# A helical minibinder against a soybean U-box protein

The starting design was an 84-residue minibinder that lay with three helices against a largely helical portion of U-box domain-containing protein 14-like, from Glycine subgen. Soja. All structures and binding effects described here were computed from modelled interfaces, and none was measured.

Target sequence: MAKENAACVLLRLSQVEESKAAIGRSGAIPLLVCLLESGGFHAKKDASTALYSLCMVKENKTRAVKAGIMKVLVELMADIESNIVDKSAYVVSVLVAVPEARAALVEEGGMPMLVEIVEVGM

Starting design: SFKKAKKIADRIIKKAAKSDGGYPLLELLISLLEDRLEELEEELEELEEEGADKKKIKKTKKRIKIVKDYLKEYKGIYEELKNQ

Computed backbone of the complex, before any changes:
């Protein structure tokens, strides 16, 4: 409950570019990753949108990878019929600009998952 | 659906491939798709030898076509990046 309201507030603050780096330095990213993993649907939606915005800043991409975001995103995307797959994919697409995120994607089984998504989509 | 699955994969792979040092991820995807194609072609041969249900054979052929189409697209992107 309180953590889900925090995700909504962080989402709104993350819309301000000047604050993205400060929000990331504040320790918000591990909280958002936790909500992405364990939150209800609306918390996952808000957390993914906040993480997408925050990870536009390079230092926040690294923070998110260190917080374990890639394992969570791969698990969410593996459920192709879920309502969160598109938002999860957007976050992954922002993260893969840095090499540590690409390494994490490989380590967490993201590449076989992408092959499976393509094949099963029909 | 196919459009949703393609959109998801394209978003991730094309962004990674265009990033500095992202080229090897595209190579890995191509290699995995080639391995998967080989598996599907072997599966199709087995199904045809068994005289399996025509629906199952048609489904496997459709999956082969999808993987072949994706391989063609991503190999094209790979060649474009290699020439830069």
């Amino acid at each position: 409950m309180a953590k889900e309201n925090a995700a909504c507030v962080l989402l709104r603050l993350s819309q301000v570019e000047e604050s993205k780096a400060a929000i990331g330095r504040s320790g918000a990213i591990p909280l958002l990753v936790c909500l992405l993993e364990s939150g209800g649907f609306h918390a996952k939606k808000d957390a993914s949108t906040a993480l997408y915005s925050l990870c536009m800043v390079k230092e926040n991409k690294t923070r998110a990878v260190k917080a374990g975001i890639m394992k969570v995103l791969v698990e969410l995307m593996a459920d192709i019929e879920s309502n969160i797959v598109d938002k999860s994919a957007y976050v992954v697409s922002v993260l893969v600009a840095v090499p540590e995120a690409r390494a994490a994607l490989v380590e967490e089984g993201g590449m076989p998952m992408l092959v499976e998504i393509v094949e099963v989509g029909m | 659906s196919f459009k949703k699955a393609k959109k998801i994969a394209d978003r991730i792979i094309k962004k990674a491939a265009k990033s500095d040092g992202g080229y090897p991820l595209l190579e890995l995807l191509i290699s995995l798709l080639e391995d998967r194609l080989e598996e599907l072609e072997e599966e199709l041969e087995e199904l045809e030898e068994e005289g399996a249900d025509k629906k199952k054979i048609k489904k496997t052929k459709k999956r082969i076509k999808i993987v072949k189409d994706y391989l063609k697209e991503y190999k094209g992107i790979y060649e474009e990046l290699k020439n830069q």

Binder helix 1 ran from the target's C-terminal G121 and M122 to its A97 and R102, setting I12 among target M77, A89, V92 and L114. Helix 2 covered target V106, M111 and V115 with leucines, and helix 3 rested on target V118 and M122. Binder R36 and R63 both formed salt bridges with target E119.

Each round mutated the best design so far, called the template, and was compared with it.

## The target's helical face

Round 1 changed A to V at position 9 and R to K at position 63. As far as predicted binding went, the pair was highly beneficial. In helix 1, A9 had only grazed target L114 and V118, whereas V9 packed against target I117 and V118. In helix 3, K63 gave up the arginine's salt bridge to target E119 and lay against M122. Better filling of a hydrophobic gap by valine was a plausible explanation, although the mutations were not tested separately. This variant became the template.

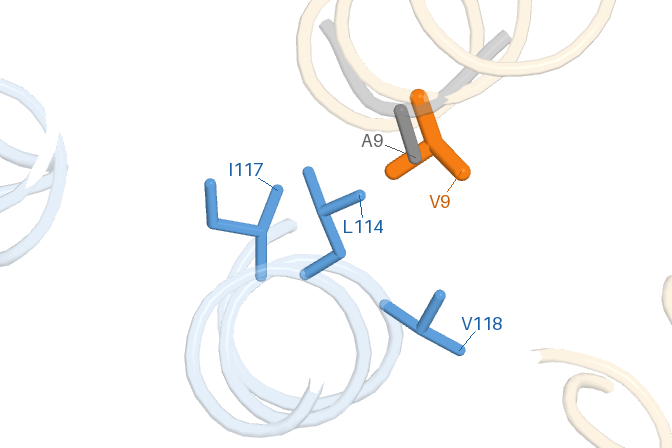
A to V at position 9 beside target L114, I117 and V118, with the old side chain in gray, the new one in orange and target residues in blue. Dashes in these pictures mark polar contacts in a single prediction; the description keeps to bonds found in a majority of the models.

Round 2 changed K to R at position 15 and L to A at position 32, and the variant was predicted to bind about as well as the template. R15 kept the lysine's contact with target V96 and also reached S93. In helix 2, A32 was too short to retain much of the leucine's packing on target M111 and V115. A gain and a loss may have cancelled, or both may have mattered little. Neither mutation was kept.

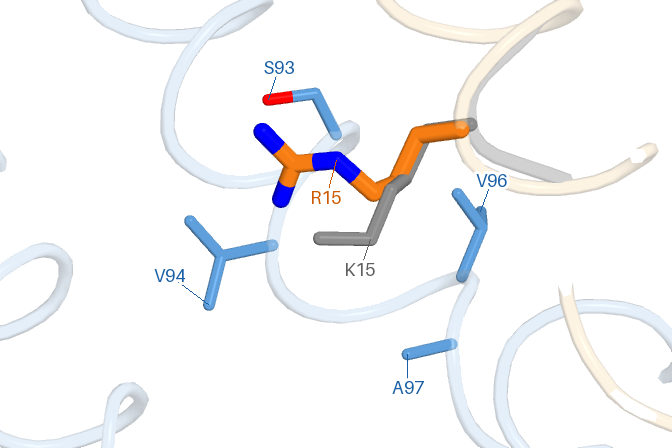
K to R at position 15, with target S93, V94, V96 and A97.

Round 3 changed S to E at position 19 and L to M at position 32. In silico, this raised affinity. E19 lay against target A97 just as the serine had, while M32 kept target M111 and V115 and added P112. The longer, flexible methionine may have followed this nonpolar surface more closely, though a contribution from the glutamate could not be excluded. Both mutations were carried forward.

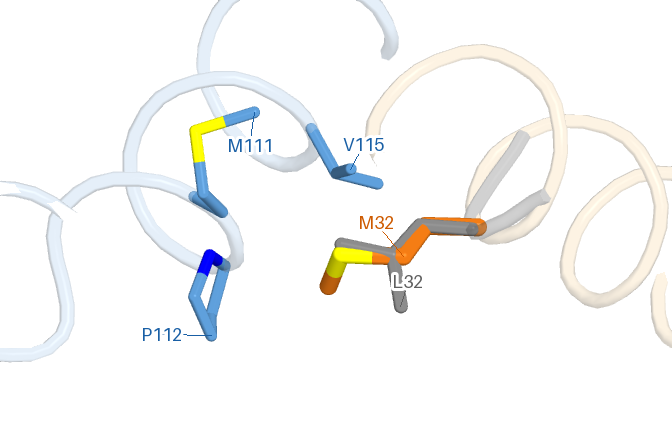
L to M at position 32, with target M111, P112 and V115.

Round 4 changed R to L at position 11 and K to I at position 15, which left the binder less potent in the prediction. R11 had formed a salt bridge with target D86 and a hydrogen bond with Y90. L11 still packed on target Y90 and S93 but could make neither polar interaction, and binder K4 paired with D86 instead. I15 touched target V96, as the lysine had, and also S93. This partly polar edge seemed poorly served by purely hydrophobic side chains, and the template stood.

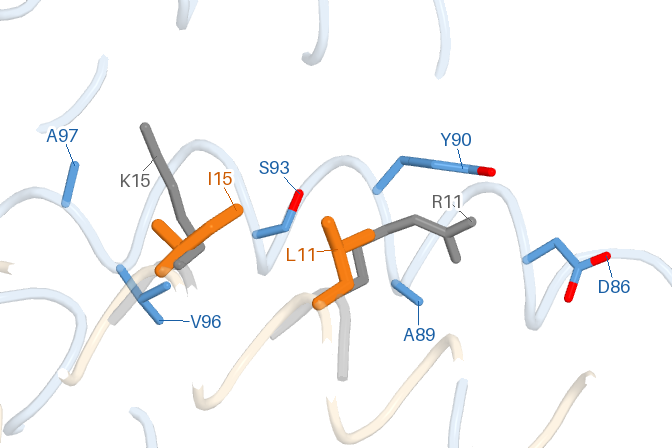
R to L at position 11 and K to I at position 15, with target D86, Y90, S93 and V96.

## Helix 1 and the target's C-terminal end

Round 5 changed F to Y at position 2, K to E at position 3 and A to S at position 5. For predicted binding, the combination was beneficial. S5 preserved the alanine's packing on target I117 and G121 and added hydrogen bonds to the backbone of I117 and M122, a natural role for a small hydroxyl beside a chain end. Y2 lost the backbone hydrogen bond that F2 had made with target G121, and position 3 had no stable contact before or after. The serine showed the clearest structural gain, but was not isolated. All three mutations entered the template.

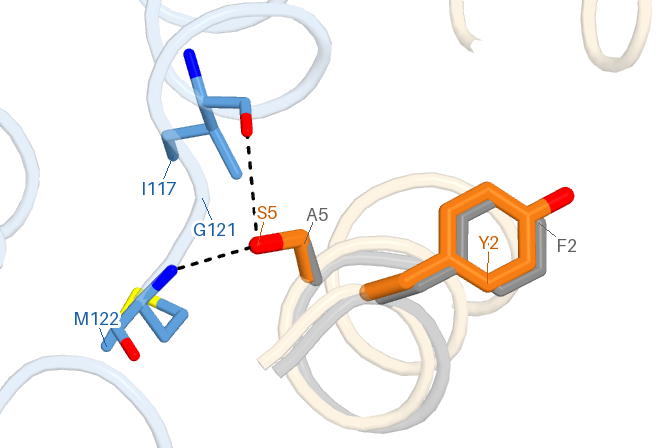
A to S at position 5 and F to Y at position 2, with target I117, G121 and M122.

Round 6 changed S to A at position 5 and E to S at position 19, and the modelled variant bound about the same. A5 lost the serine's hydrogen bonds but still packed on target I117 and G121. S19 kept the contact with target A97, and binder G21 gained a backbone hydrogen bond to target R102. Since both mutations restored starting residues, neither S5 nor E19 appeared essential to the earlier gains. The template retained both.

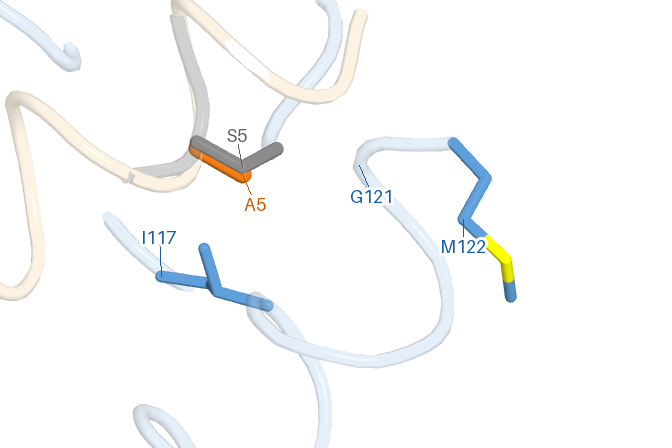
S to A at position 5, with target I117, G121 and M122.

Round 7 changed S to K at position 5 and R to L at position 11. In silico, affinity fell sharply. K5 reached target I80 while still touching I117 and G121, and replaced the serine's hydrogen bonds with one to the backbone of target V120. L11 packed on target A89, Y90 and S93 but again lacked the arginine's polar links to D86 and Y90. A long, charged residue at position 5 may have compounded that loss. The variant was dropped.

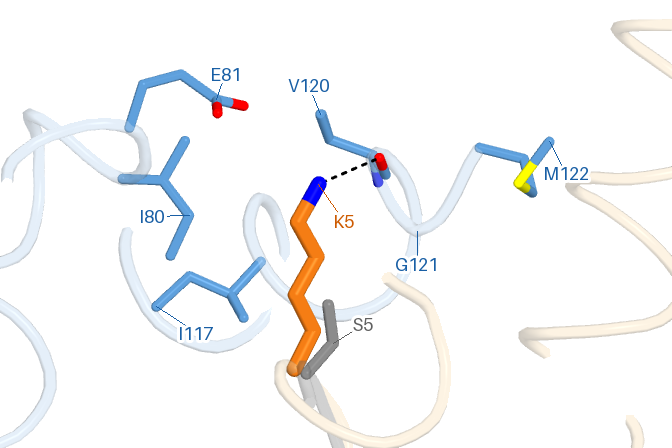
S to K at position 5, with target I80, I117, V120 and G121.

Round 8 changed K to R at position 15 and D to I at position 69, rendering the binder more potent in the prediction. R15 packed on target V96 as the lysine had, and position 69 in helix 3 had no lasting target contact in either form. Nearby, binder A16 and D20 came to pack on target R102, with D20 exchanging a backbone hydrogen bond for a salt bridge. Binder S5 lost its bond to target I117. The closer engagement of R102 may have helped, but the mutated residues' own contacts did not explain the gain. This variant became the template.

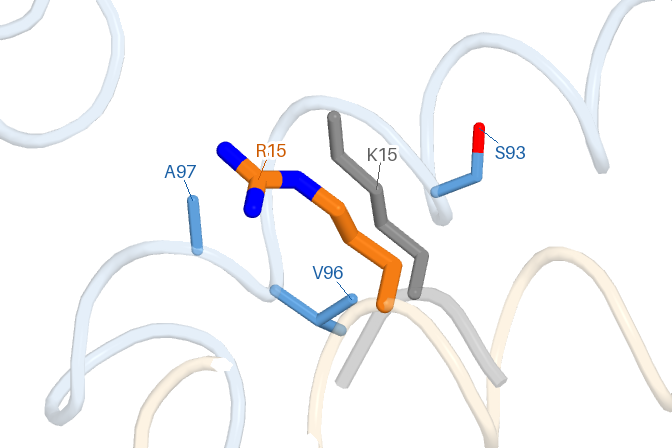
K to R at position 15, with target S93, V96 and A97.

Round 9 changed S to L at position 5 and L to M at position 28, with a detrimental effect on predicted binding. L5 packed on target I80, V85 and I117 in place of G121. Target M122 lost its hydrogen bonds to binder S1 and S5 and its packing with K4 and I8, and new contacts from binder Y2 to target I80 and E81 did not make up the difference. M28 touched target V106 and M111 as the leucine had. Bulk at position 5 therefore seemed the likelier cause, and neither mutation was kept.

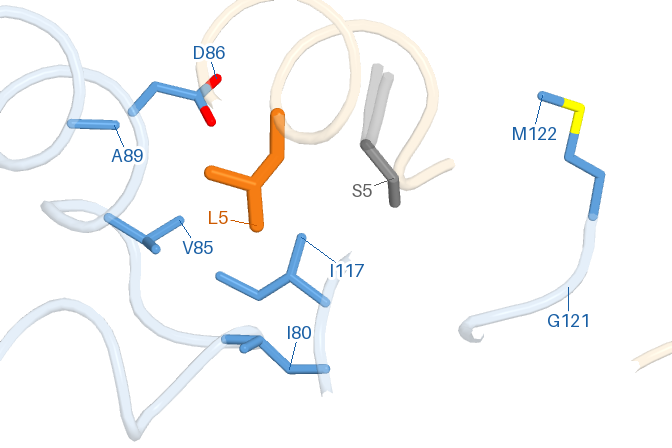
S to L at position 5, with target I80, V85, I117, G121 and M122.

## Helix 3 and the flanks of the interface

Round 10 changed D to S at position 10 and I to S at position 66, and the variant was predicted to bind less well. Position 10 made no stable target contact with either residue. S66 traded the isoleucine's packing on target V118 for a hydrogen bond to its backbone and a contact with E119. Binder S1, K4 and S5 also lost their hold on target M122. A polar bond was apparently a poor substitute for hydrophobic cover of V118, and the template was unchanged.

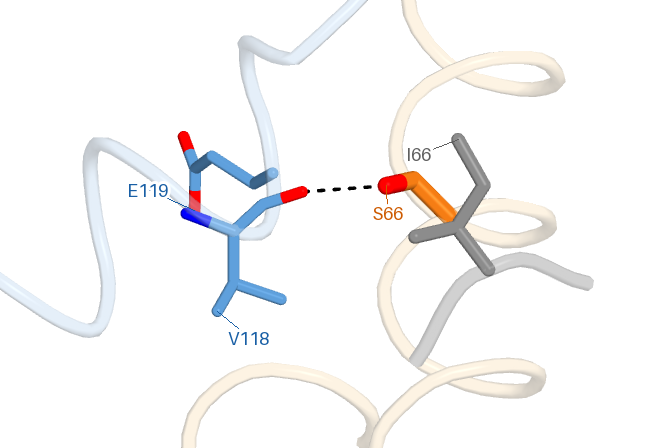
I to S at position 66, with target V118 and E119.

Round 11 changed V to A at position 9, D to N at position 20 and L to V at position 25. In silico, these greatly lowered affinity. A9 lost target I117 and only brushed V118, undoing the packing gained in round 1. The uncharged N20 lost the salt bridge and all steady contact with target R102, while V25 kept the leucine's partners, target R102 and M111. Contacts with target M122 were lost too. Positions 9 and 20 were both plausible causes, and the variant was set aside.

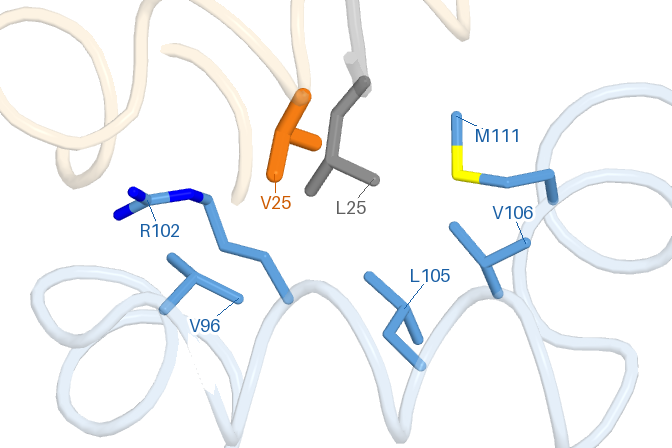
L to V at position 25, with target V96, R102, L105, V106 and M111.

Round 12 changed S to L at position 5 and Y to H at position 70, making the modelled binder less potent. L5 again turned to target V85 and I117, and binder S1, K4, S5 and I8 no longer had counterparts engaging target M122. H70 in helix 3 still packed on target V118, as the tyrosine had. The resemblance to round 9 strengthened the inference that leucine was too large for position 5. The template stood.

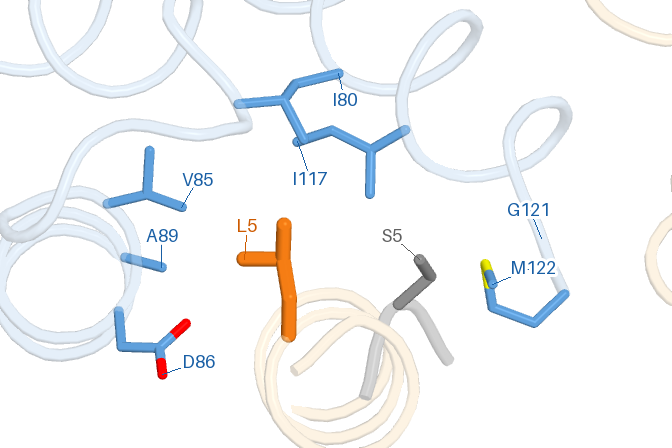
S to L at position 5, with target V85, I117, G121 and M122.

Round 13 changed R to Q at position 11 and Y to I at position 70. As far as predicted binding went, the pair was strongly detrimental. Q11 packed on target Y90 and S93 but, though polar, did not reproduce the arginine's hydrogen bond to Y90. I70 kept target V118 and added M122, while the binder's N-terminal contacts rearranged. Every replacement of R11 had now accompanied a decline, suggesting that its length and charged tip mattered, although it was never mutated alone. The variant was not adopted.

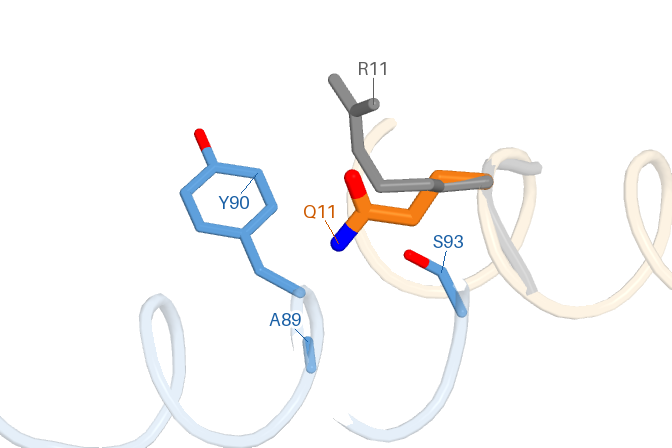
R to Q at position 11, with target A89, Y90 and S93.

Round 14 changed E to R at position 19 and K to S at position 63, and the variant was predicted to bind much more weakly. R19 left target A97 and hydrogen bonded to target Y52 instead. K63, which in this template formed a salt bridge with target E119, gave way to a serine that scarcely reached it. The binder's first residues also released target M122. Either the lost charge pair or the redirected position 19 could have been responsible, and both mutations were discarded.

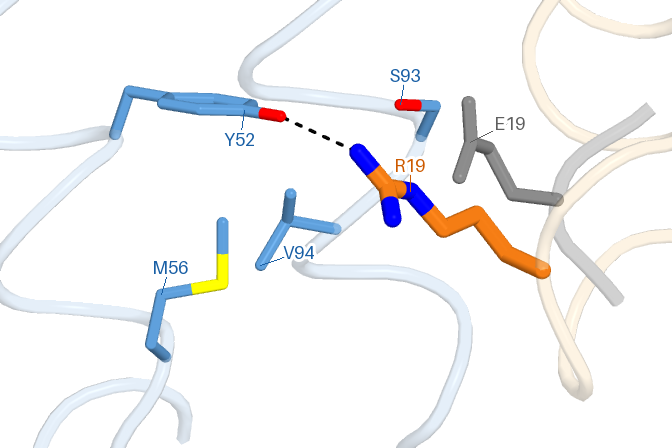
E to R at position 19, with the old binder laid onto the new pose and target Y52, M56, S93 and V94 shown.

## The hydrophobic surface around target L114 and M111

Round 15 changed I to V at position 12 and I to L at position 13. In silico, affinity dropped steeply. I12 had nestled among target M77, A89, V92, S93 and L114, whereas V12, shorter by a methyl group, retained only V92. L13 barely maintained the isoleucine's contact with target L114. Although both substitutions were conservative, this central patch appeared to demand a precise size and shape. The template kept its isoleucines.

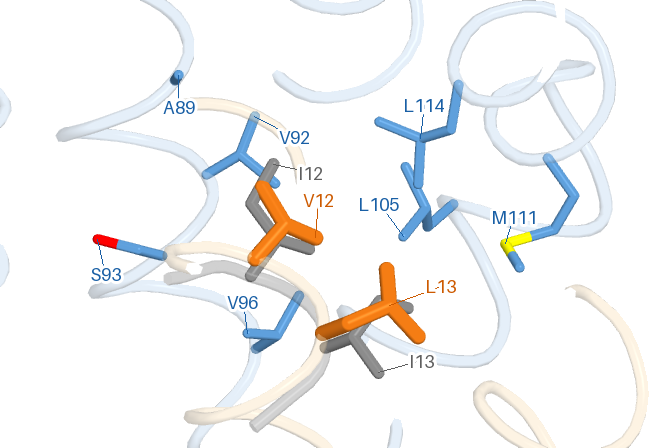
I to V at position 12 and I to L at position 13, with target A89, V92, S93 and L114.

Round 16 changed L to F at position 29 and K to R at position 59, leaving predicted potency about equal. F29 extended the leucine's contact with target M111 to L114 and V115, but binder L28 lost M111 and I12 lost target S93. Position 59 in helix 3 stayed clear of the target. The ring seemed to be accommodated at some expense to its neighbours, and the template was retained.

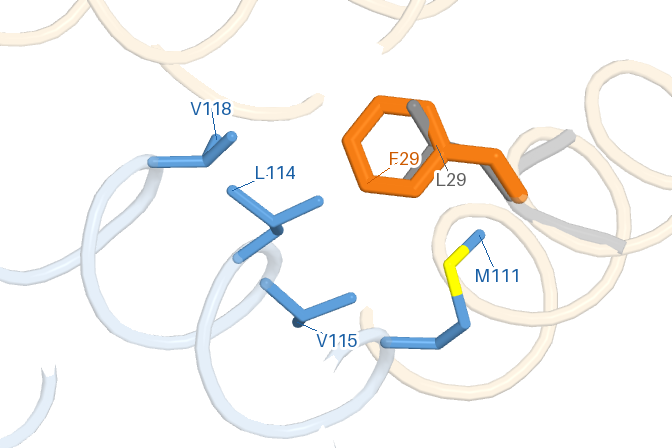
L to F at position 29, with target M111, L114, V115 and V118.

Round 17 changed E to I at position 19 and L to E at position 28. For predicted binding, the pair was neutral. I19 rested on target A97 as the glutamate had. E28 lost target V106 but still touched M111, presumably through the nonpolar part of its side chain. Both positions behaved like rim sites able to accept quite different chemistry. Neither mutation was carried forward.

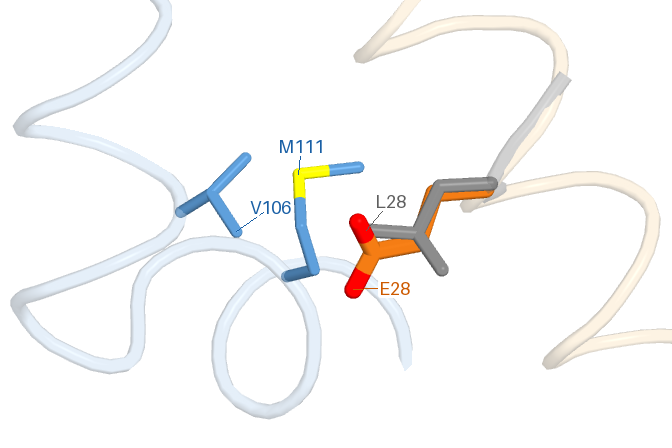
L to E at position 28, with target V106 and M111.

Round 18 changed S to T at position 1 and A to F at position 16, and the modelled variant bound far worse. T1 lost the backbone hydrogen bond to target M122, which binder Y2 took over. A16 had sat against target V96 and R102, whereas F16 left R102 and reached L105 and M111 while keeping V96. Binder I13 lost target L114, and K4 and I8 lost M122. The large ring may have wedged helix 1 out of its close fit. The variant was dropped.

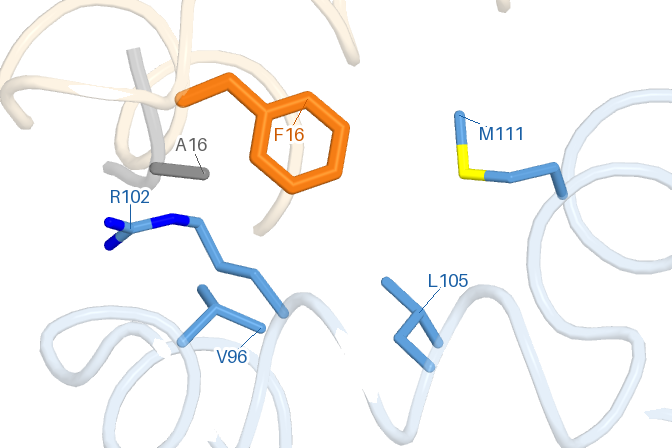
A to F at position 16, with target V96, R102, L105 and M111.

Round 19 changed L to M at position 28 and L to D at position 29. In silico, this lowered affinity severely. L28 had packed on target V106 and M111, and L29 on M111, but the variant could not be placed reliably on the target, so its contacts were unknown. Methionine had preserved the contacts of position 28 in round 9, making a charged aspartate against the hydrophobic M111 patch the more probable cause. The template remained.

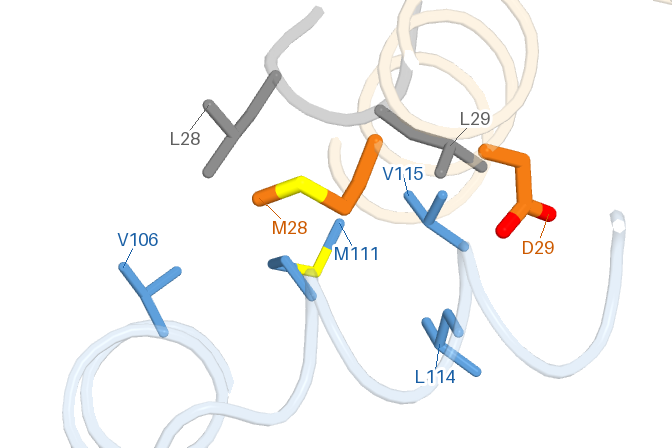
L to M at position 28 and L to D at position 29, with the variant laid onto the earlier design's pose beside target V106, M111, L114 and V115.

## The resulting design

The best design overall came from round 8 and combined the mutations of rounds 1, 3, 5 and 8. It was predicted to bind far better than the starting design, and its interface was modelled with confidence.

Final design: SYEKSKKIVDRIIKRAAKEDGGYPLLELLISMLEDRLEELEEELEELEEEGADKKKIKKTKKKIKIVKIYLKEYKGIYEELKNQ

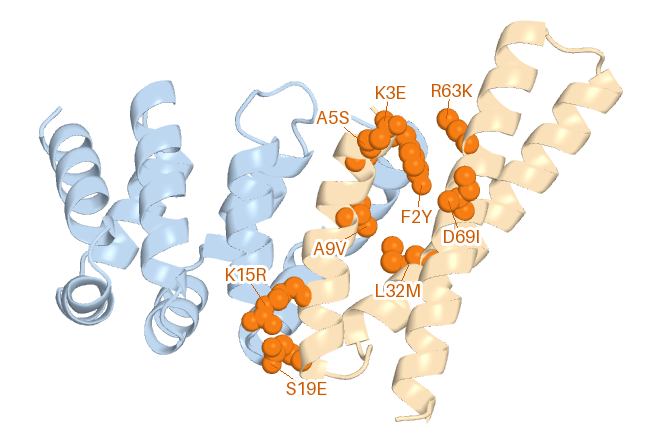
The whole final complex, with the target in pale blue, the binder in pale orange and the side chains that differ from the start as orange spheres.

## What the target wants from a binder

The predictions favored a closely fitted hydrophobic centre, although mutations always came in groups and individual roles remained inferences. Binder V9 covered target I117 and V118, I12 filled the patch around V92 and L114, and I13 adjoined L114. A hydrophobic residue at position 29, either leucine or phenylalanine, and methionine at position 32 suited the surface around target M111, while I66 covered target V118.

Around that centre, the predictions favored small side chains where the partners came close: serine or alanine at position 5 near target G121, and alanine at position 16 against V96. They also favored matched polar partners, with binder R11 at target Y90, D20 at R102, and the basic residues 36 and 63 at E119. Positions 19 and 28 were more permissive, though arginine at 19 accompanied a large decline.

The changes to avoid, according to the predictions, were bulk at positions 5 and 16, smaller side chains at 9 and 12, serine at 66, aspartate at 29, and loss of the charges at 11, 20 and 63.